User: The target is the outer membrane protein assembly factor BamD from Cytophagales, possibly just one domain of it: MMALFISSCSNFKKIEKNEDWRVKYEAALNYYNKKDYYRAAILFEQIRPIVRGLPEGEKVEFYLAYCQYNERTYLLASNQFRVL

The starting binder is a nanobody: QVQLVESGGGVVQPGRSLRLSCAASGSTSSIQRMGWYRQAPGKQRELVASIRIRSGSTNYADSVKGRFTISRDNSKNTMYLQMNSLKPEDTAVYYCYALALSDPDAPPPPLDDYWGQGTQVTVSS

Predicted starting complex, target first:
């Protein structure tokens, strides 16, 4: 098993296991900015209860809503092509 | 590019009321959410109340539910916090807060946060 496979394939899972919500927040923003709304939403959901009541909590609520909207819209468009 | 100016703080007796105001200027059409945070001596800054601009939906800290009301006057770009039945534990510096889109056309849109300078509320007998 090469170290390259671990870093490229498991980086998201390593971030998911990190207990530091700030690490998750930074990674979620990176995924968000790259339009990886699926991974961003997973991380934002995990930190959501931790940051409630903090200013970061308001940002997470907005970012998460945007990610979920885009995920739902993509899924609906994909299903419509299947029906046609 | 959002500026926030608070007013309405002061010293009051327990059980009395105050109304805080926050005037927003600059790129106010980009504002997505506004709110009030407070910081008591030796404590972390905490959310008091927030309002989503598009839906008008509000959120309150448990400690203020039923006593405080957040509202907004879109025509004047002003947000209010009506504080009724004030208690000594409400003593804090109250900060106006806004989240705005720095580039609303970018996918995805980035957020910036803005803070007022704060207004002191002191509740003591």
């Amino acid at each position: 098993m090469m170290a390259l496979f671990i870093s490229s394939c498991s980086n998201f899972k390593k971030i998911e296991k990190n207990e530091d919500w700030r690490v998750k927040y930074e990674a979620a923003l990176n995924y968000y900015n790259k339009k990886d709304y699926y991974r961003a939403a997973i991380l934002f959901e995990q930190i959501r209860p931790i940051v409630r009541g903090l200013p970061e909590g308001e940002k997470v609520e907005f970012y998460l809503a945007y990610c979920q909207y885009n995920e739902r819209t993509y899924l609906l468009a994909s299903n419509q092509f299947r029906v046609l | 590019q959002v500026q926030l100016v608070e007013s309405g703080g002061g010293v009051v007796q327990p059980g009395r009321s105050l109304r805080l105001s926050c005037a927003a200027s600059g790129s106010t059409s980009s504002i997505q959410r506004m709110g009030w945070y407070r910081q008591a001596p030796g404590k972390q800054r905490e959310l008091v109340a927030s309002i989503r601009i598009r839906s008008g939906s509000t959120n309150y800290a448990d400690s203020v539910k039923g006593r405080f009301t957040i509202s907004r006057d879109n025509s004047k770009n002003t947000m209010y916090l009506q504080m009724n039945s004030l208690k000594p534990e409400d003593t804090a510096v109250y900060y106006c807060y806004a989240l705005a889109l720095s580039d609303p056309d970018a996918p995805p849109p980035p957020l910036d946060d803005y803070w007022g300078q704060g207004t002191q509320v002191t509740v003591s007998s």

Where do they meet?

Model: On a mostly helical surface of the target. The binder's CDR3 lies across target Y32, K35, K59, F62, Y63 and Y66, its framework meets G53 to P55, and all three CDRs reach target E58. Numbering is sequential along each chain, not by an antibody scheme. The structures are models, and every binding effect is computed from them rather than measured.

User: In the binder's CDR3, L101 rests on target F62, and P108 on Y32, N33, K35, Y37 and Y66. Is the L101P, P108S variant a weaker or stronger partner?

Model: Far weaker, the prediction says, with no reliable pose. Moving a rigid proline may reshape the loop, and serine offers the aromatic rings little surface, but neither substitution can be blamed alone.

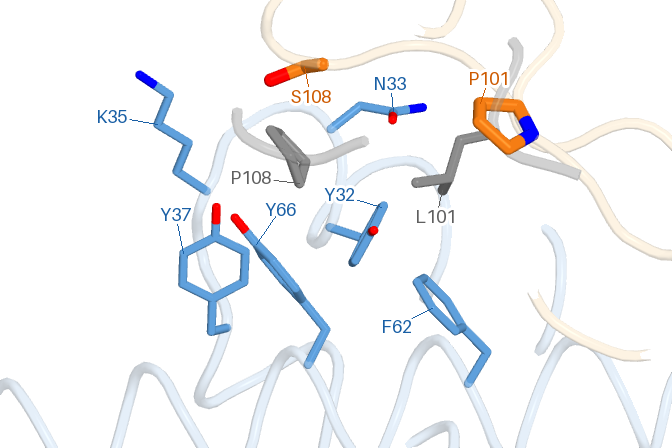
L101P and P108S laid onto the earlier pose near target Y32, Y37, F62 and Y66, with old side chains gray, new ones orange and target residues blue. The close-ups each come from a single predicted structure, whose polar contacts are dashed; a bond that most other predictions lack is treated as absent in the text.

User: Binder D113 in CDR3 packs and forms a salt bridge with target K59. Does D113E bind less well?

Model: No, about as well in the model. Glutamate keeps the salt bridge, so either acid seems to serve. The starting sequence remains the working design.

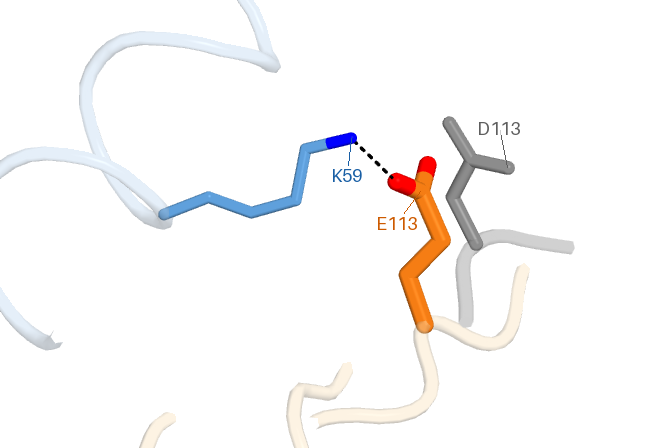
D113E beside target K59.

User: Binder L111, also in CDR3, sits against target K59, F62 and Y63. Explain what L111N does to binding.

Model: It greatly impairs predicted binding, and no dependable pose emerges. A small polar amide probably cannot replace leucine against two aromatic rings and a lysine's hydrocarbon stem.

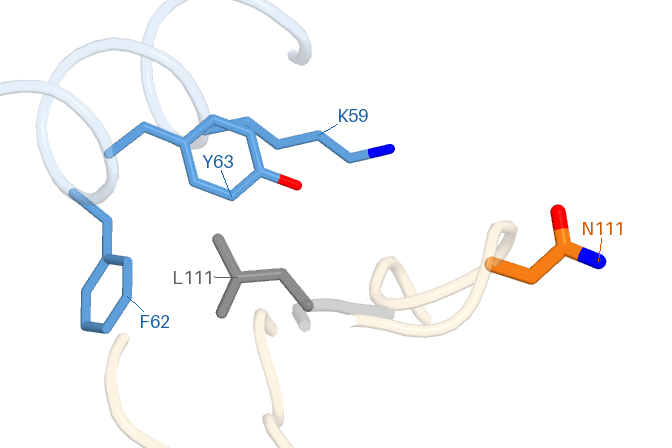
L111N laid onto the earlier pose, with target K59, F62 and Y63.

User: In CDR1, binder R33 forms a salt bridge with target E58 and touches E61 and F62. Tell me plainly whether R33L helps or harms.

Model: It helps predicted binding and enters the working design. Leucine simply packs on E58. The contacts don't explain the gain, though the salt bridge is evidently dispensable.

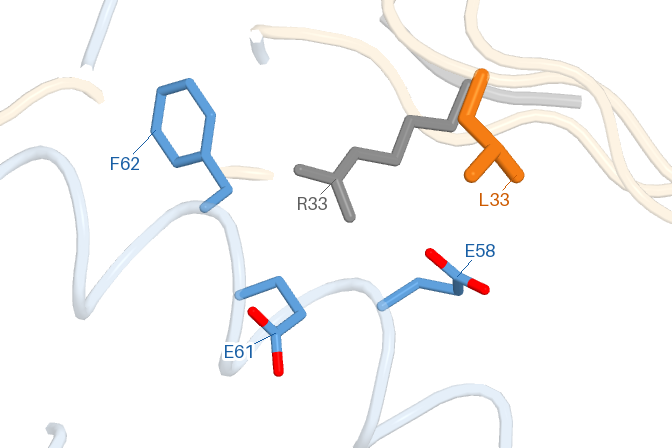
R33L with target E58, E61 and F62.

User: Does L111F, replacing the leucine against target K59, F62 and Y63, weaken or strengthen binding?

Model: It is predicted to weaken it greatly. Phenylalanine touches the same three residues, but the pose shifts. Binder R52 gains a salt bridge to E58 and N59 meets G53, while packing is lost at target G53, L54 and K35. The ring may be too bulky to fit without displacing the binder.

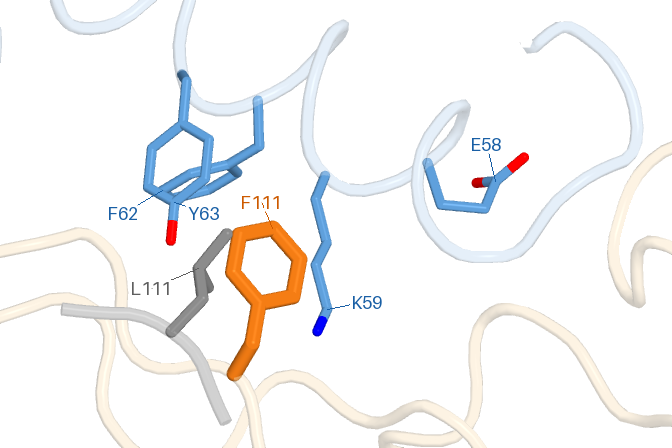
L111F among target E58, K59, F62 and Y63.

User: Is complex formation favoured or disfavoured by L111Q, at that same leucine?

Model: Strongly disfavoured in the model, which settles on no trustworthy pose. With the asparagine and phenylalanine results, this suggests the spot needs both nonpolar character and leucine's shape.

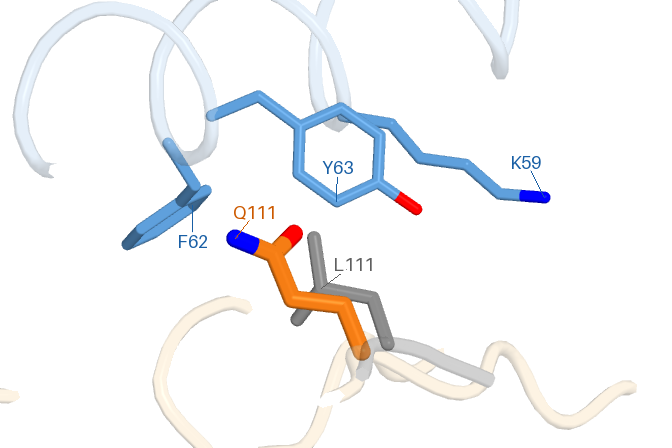
L111Q near target K59, F62 and Y63.

User: Binder N59 in CDR2 only grazes target E58. Is the N59W variant a weaker or stronger partner?

Model: Much weaker, it appears from the prediction, and without a convincing pose. Perhaps this edge of the interface has no room for tryptophan.

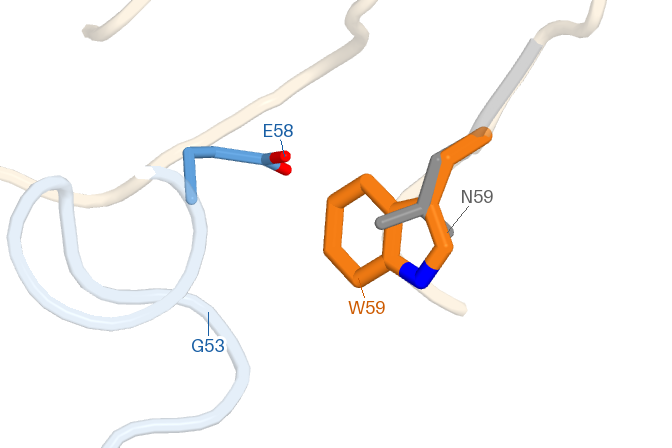
N59W laid onto the earlier pose, near target G53 and E58.

User: Binder P110 in CDR3 has no consistent target contact. Does P110I bind less well than the working design?

Model: No, it is predicted to bind better, and is carried forward. Isoleucine packs on target Y32, and binder L111 gains a backbone hydrogen bond to Y63. Removing proline may let the loop settle differently, outweighing the packing lost at target N33, K35 and, from binder L101, F62.

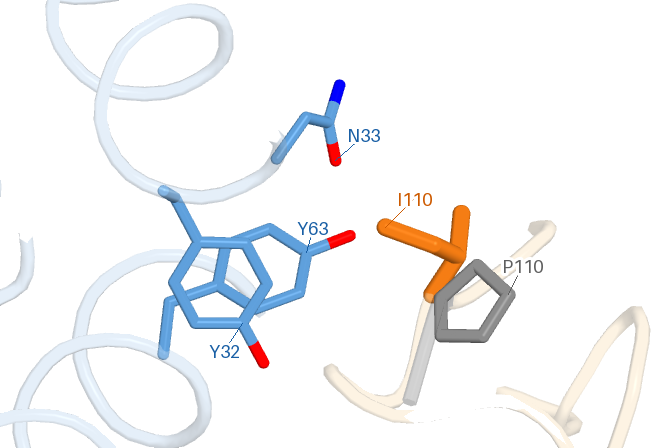
P110I with target Y32, N33 and Y63.

User: In CDR3, binder L99 lies on target E58 and K59, while L111 packs on F62 and Y63 and makes that backbone bond. Explain what L99K with L111T does.

Model: The pair severely impairs computed binding, leaving no credible pose. Threonine fits the pattern of poorly tolerated replacements at 111, and lysine could repel target K59, but their effects cannot be separated.

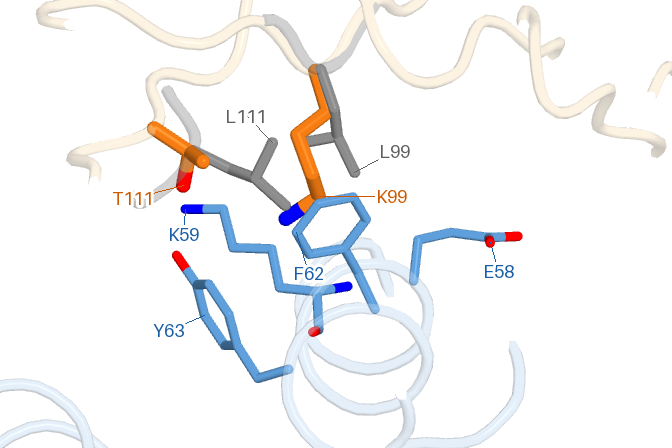
L99K and L111T laid onto the earlier pose, with target E58, K59, F62 and Y63.

User: In CDR3, binder Y97 now packs on target P55, and P107 brushes K35 and Y66. Do Y97R and P107D together help or harm?

Model: They help, by the prediction, and both join the working design. Arginine keeps the P55 packing and hydrogen-bonds to its backbone. Aspartate forms a salt bridge with K35 and a hydrogen bond to Y66. Binder N59 also gains a hydrogen bond to E58, while binder Y37 loses its hold on L54. The added polar pairings plausibly explain the gain, though neither substitution is isolated.

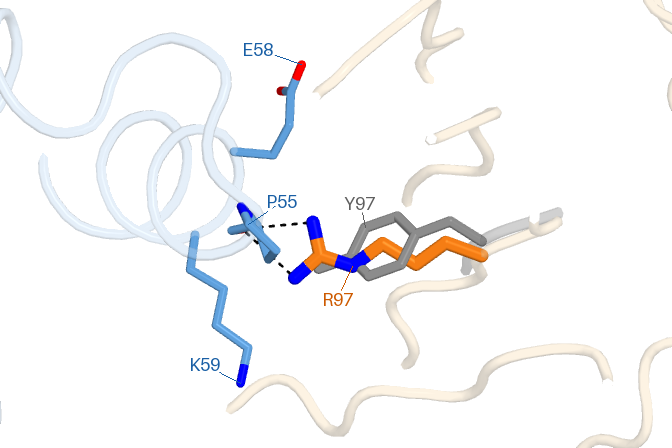
Y97R with target P55, E58 and K59.

User: Binder R52 in CDR2 skims target E61 and F62, and I110 packs on Y32. Does R52Q with I110V weaken or strengthen binding?

Model: Neither; predicted binding is about steady. Glutamine makes no lasting contact, valine only brushes N33 and Y63, and binder Q32 leaves F62. The lost contacts seem to matter little, and the working design stays.

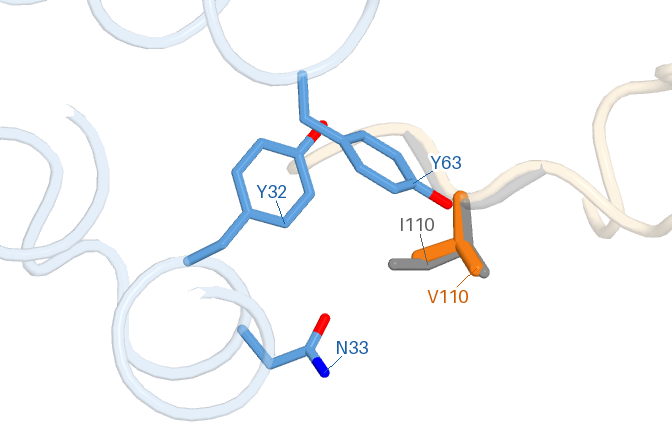
I110V near target Y32, N33 and Y63.

User: Binder A106 in CDR3 makes no regular target contact. Is complex formation favoured or disfavoured by A106E?

Model: Neither, as modelled. Glutamate finds no partner and probably faces solvent, so alanine stays.

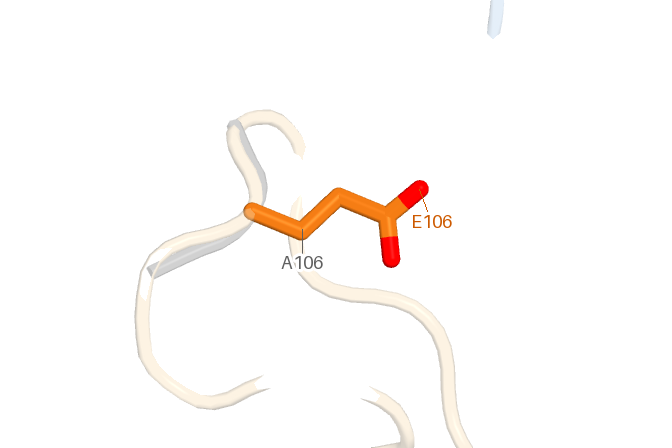
A106E, with no target residue close enough to draw.

User: Is R52Y, replacing the arginine that skims target E61 and F62, a weaker or stronger partner?

Model: Apparently neither, in the prediction. Tyrosine only grazes E58, E61 and F62, suggesting a peripheral position. Arginine is kept.

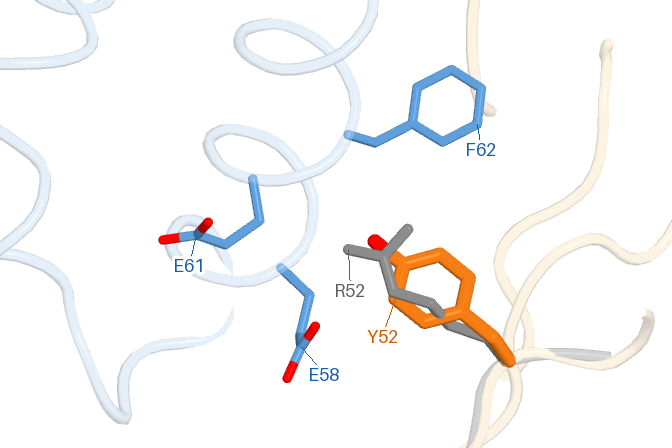
R52Y near target E58, E61 and F62.

User: Binder L101 now just brushes target F62, while I110 rests on Y32. Does L101Y with I110V bind less well?

Model: No, it is expected to bind about as well, and is not adopted. Tyrosine hardly reaches F62, and valine again brushes N33 and Y63. Binder L33 and R52 gain packing on F62, perhaps offsetting the loss of P109's contact there and of D107's bond to Y66.

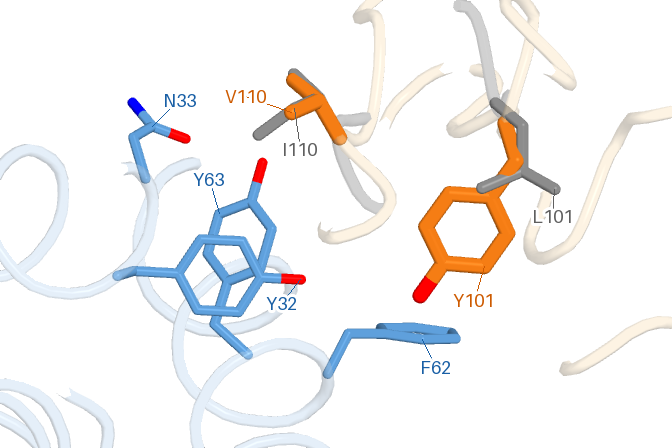
L101Y and I110V with target Y32, N33, F62 and Y63.

User: Binder L33 packs on target E58. Explain what L33K does to binding.

Model: It leaves predicted binding essentially unchanged, so leucine stays. Lysine forms a salt bridge with E58 and hydrogen-bonds to its backbone, but binder R97 comes close to the like-charged target K59, which may cancel any benefit. Positive charge alone seems not to explain arginine's earlier, poorer showing.

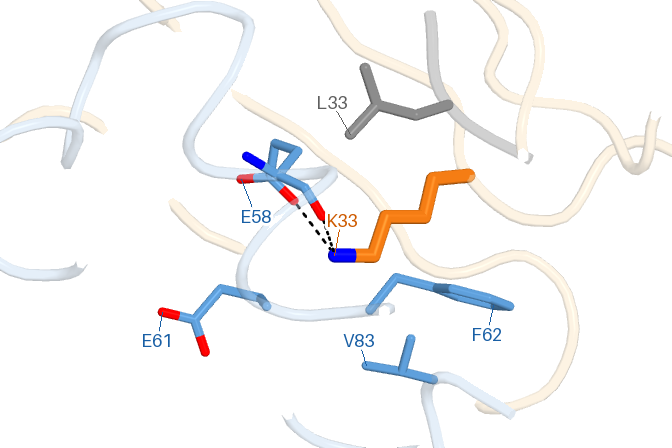
L33K with target E58, E61 and F62.

User: Binder P108 lies against target Y32, K35, Y37 and Y66, and L111 against K59, F62 and Y63. Tell me whether P108K with L111I helps or harms.

Model: It harms predicted binding. Lysine gains packing and a hydrogen bond to the backbone of target N33 but leaves Y37. Isoleucine keeps F62 and Y63 but loses K59. The D107 bond to Y66 and the D113 salt bridge also go. The loop probably seats less well, through either substitution or both.

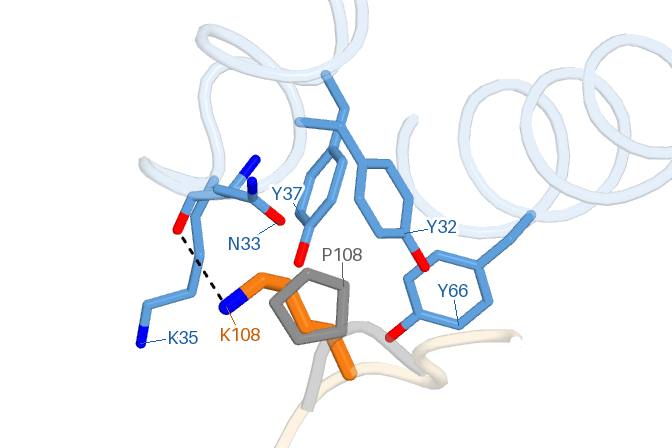
P108K among target Y32, N33, K35, Y37 and Y66.

User: Does L33M, replacing the leucine on target E58, weaken or strengthen binding?

Model: Neither; computed binding holds about level. Methionine packs on E58 too, apparently doing the same job, and leucine remains.

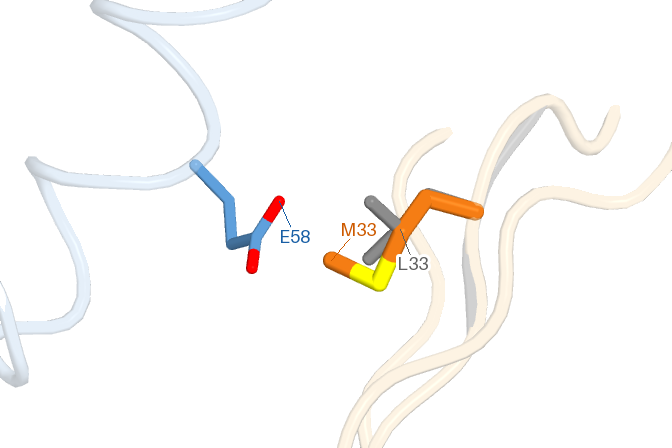
L33M beside target E58.

User: Binder D107 pairs with target K35 and hydrogen-bonds to Y66. Is complex formation favoured or disfavoured by D107E?

Model: Neither, in the model, so aspartate stays. Glutamate gives up the salt bridge but hydrogen-bonds to target Y37 and Y66 and packs on Y66, seemingly an even trade.

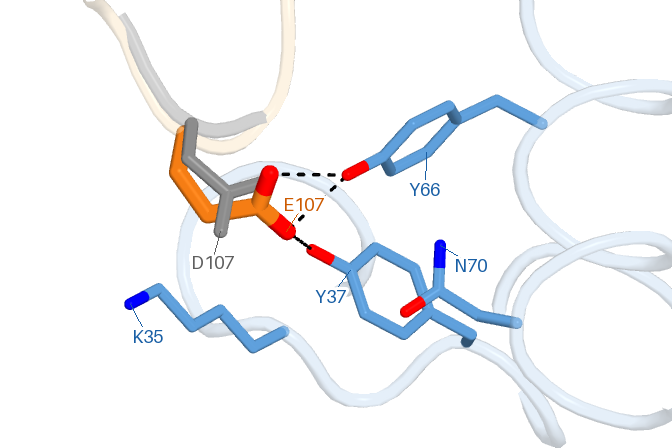
D107E with target K35, Y37 and Y66.

User: Which design is best overall?

Model: The one carrying R33L, Y97R, P107D and P110I: QVQLVESGGGVVQPGRSLRLSCAASGSTSSIQLMGWYRQAPGKQRELVASIRIRSGSTNYADSVKGRFTISRDNSKNTMYLQMNSLKPEDTAVYYCRALALSDPDADPPILDDYWGQGTQVTVSS

It is predicted to bind far better than the starting nanobody, though confidence in its modelled interface is only moderate.

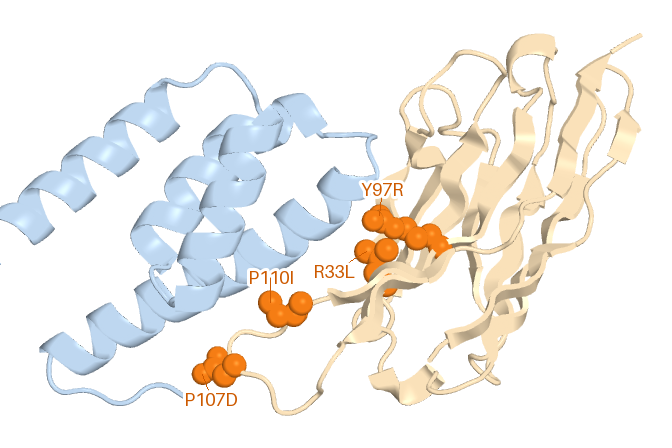
The final complex, target pale blue and binder pale orange, with side chains that differ from the start as orange spheres.

User: What does this target want from a binder?

Model: The predictions favour a CDR3 fitted closely to the target's aromatic patch. Leucine at binder 111, against K59, F62 and Y63, is the clearest requirement. Prolines 108 and 109 cover Y32 and Y66, while 110 does better as isoleucine than proline and accepts valine in the pairs tried.

Around that core, they favour an acid at 113 for target K59, and an acid at 107 near K35 and Y66 together with arginine at 97 on P55. Leucine, methionine or lysine suits 33 against target E58, which also takes hydrogen bonds from binder S50 and N59. Binder Y37, L47 and W115 hold the target's G53 to P55 stretch, and 52 and 106 look permissive.

They argue against polar or aromatic replacements at 111 and tryptophan at binder 59. Replacing P108 or L99 also looks risky, although that evidence comes only from paired substitutions.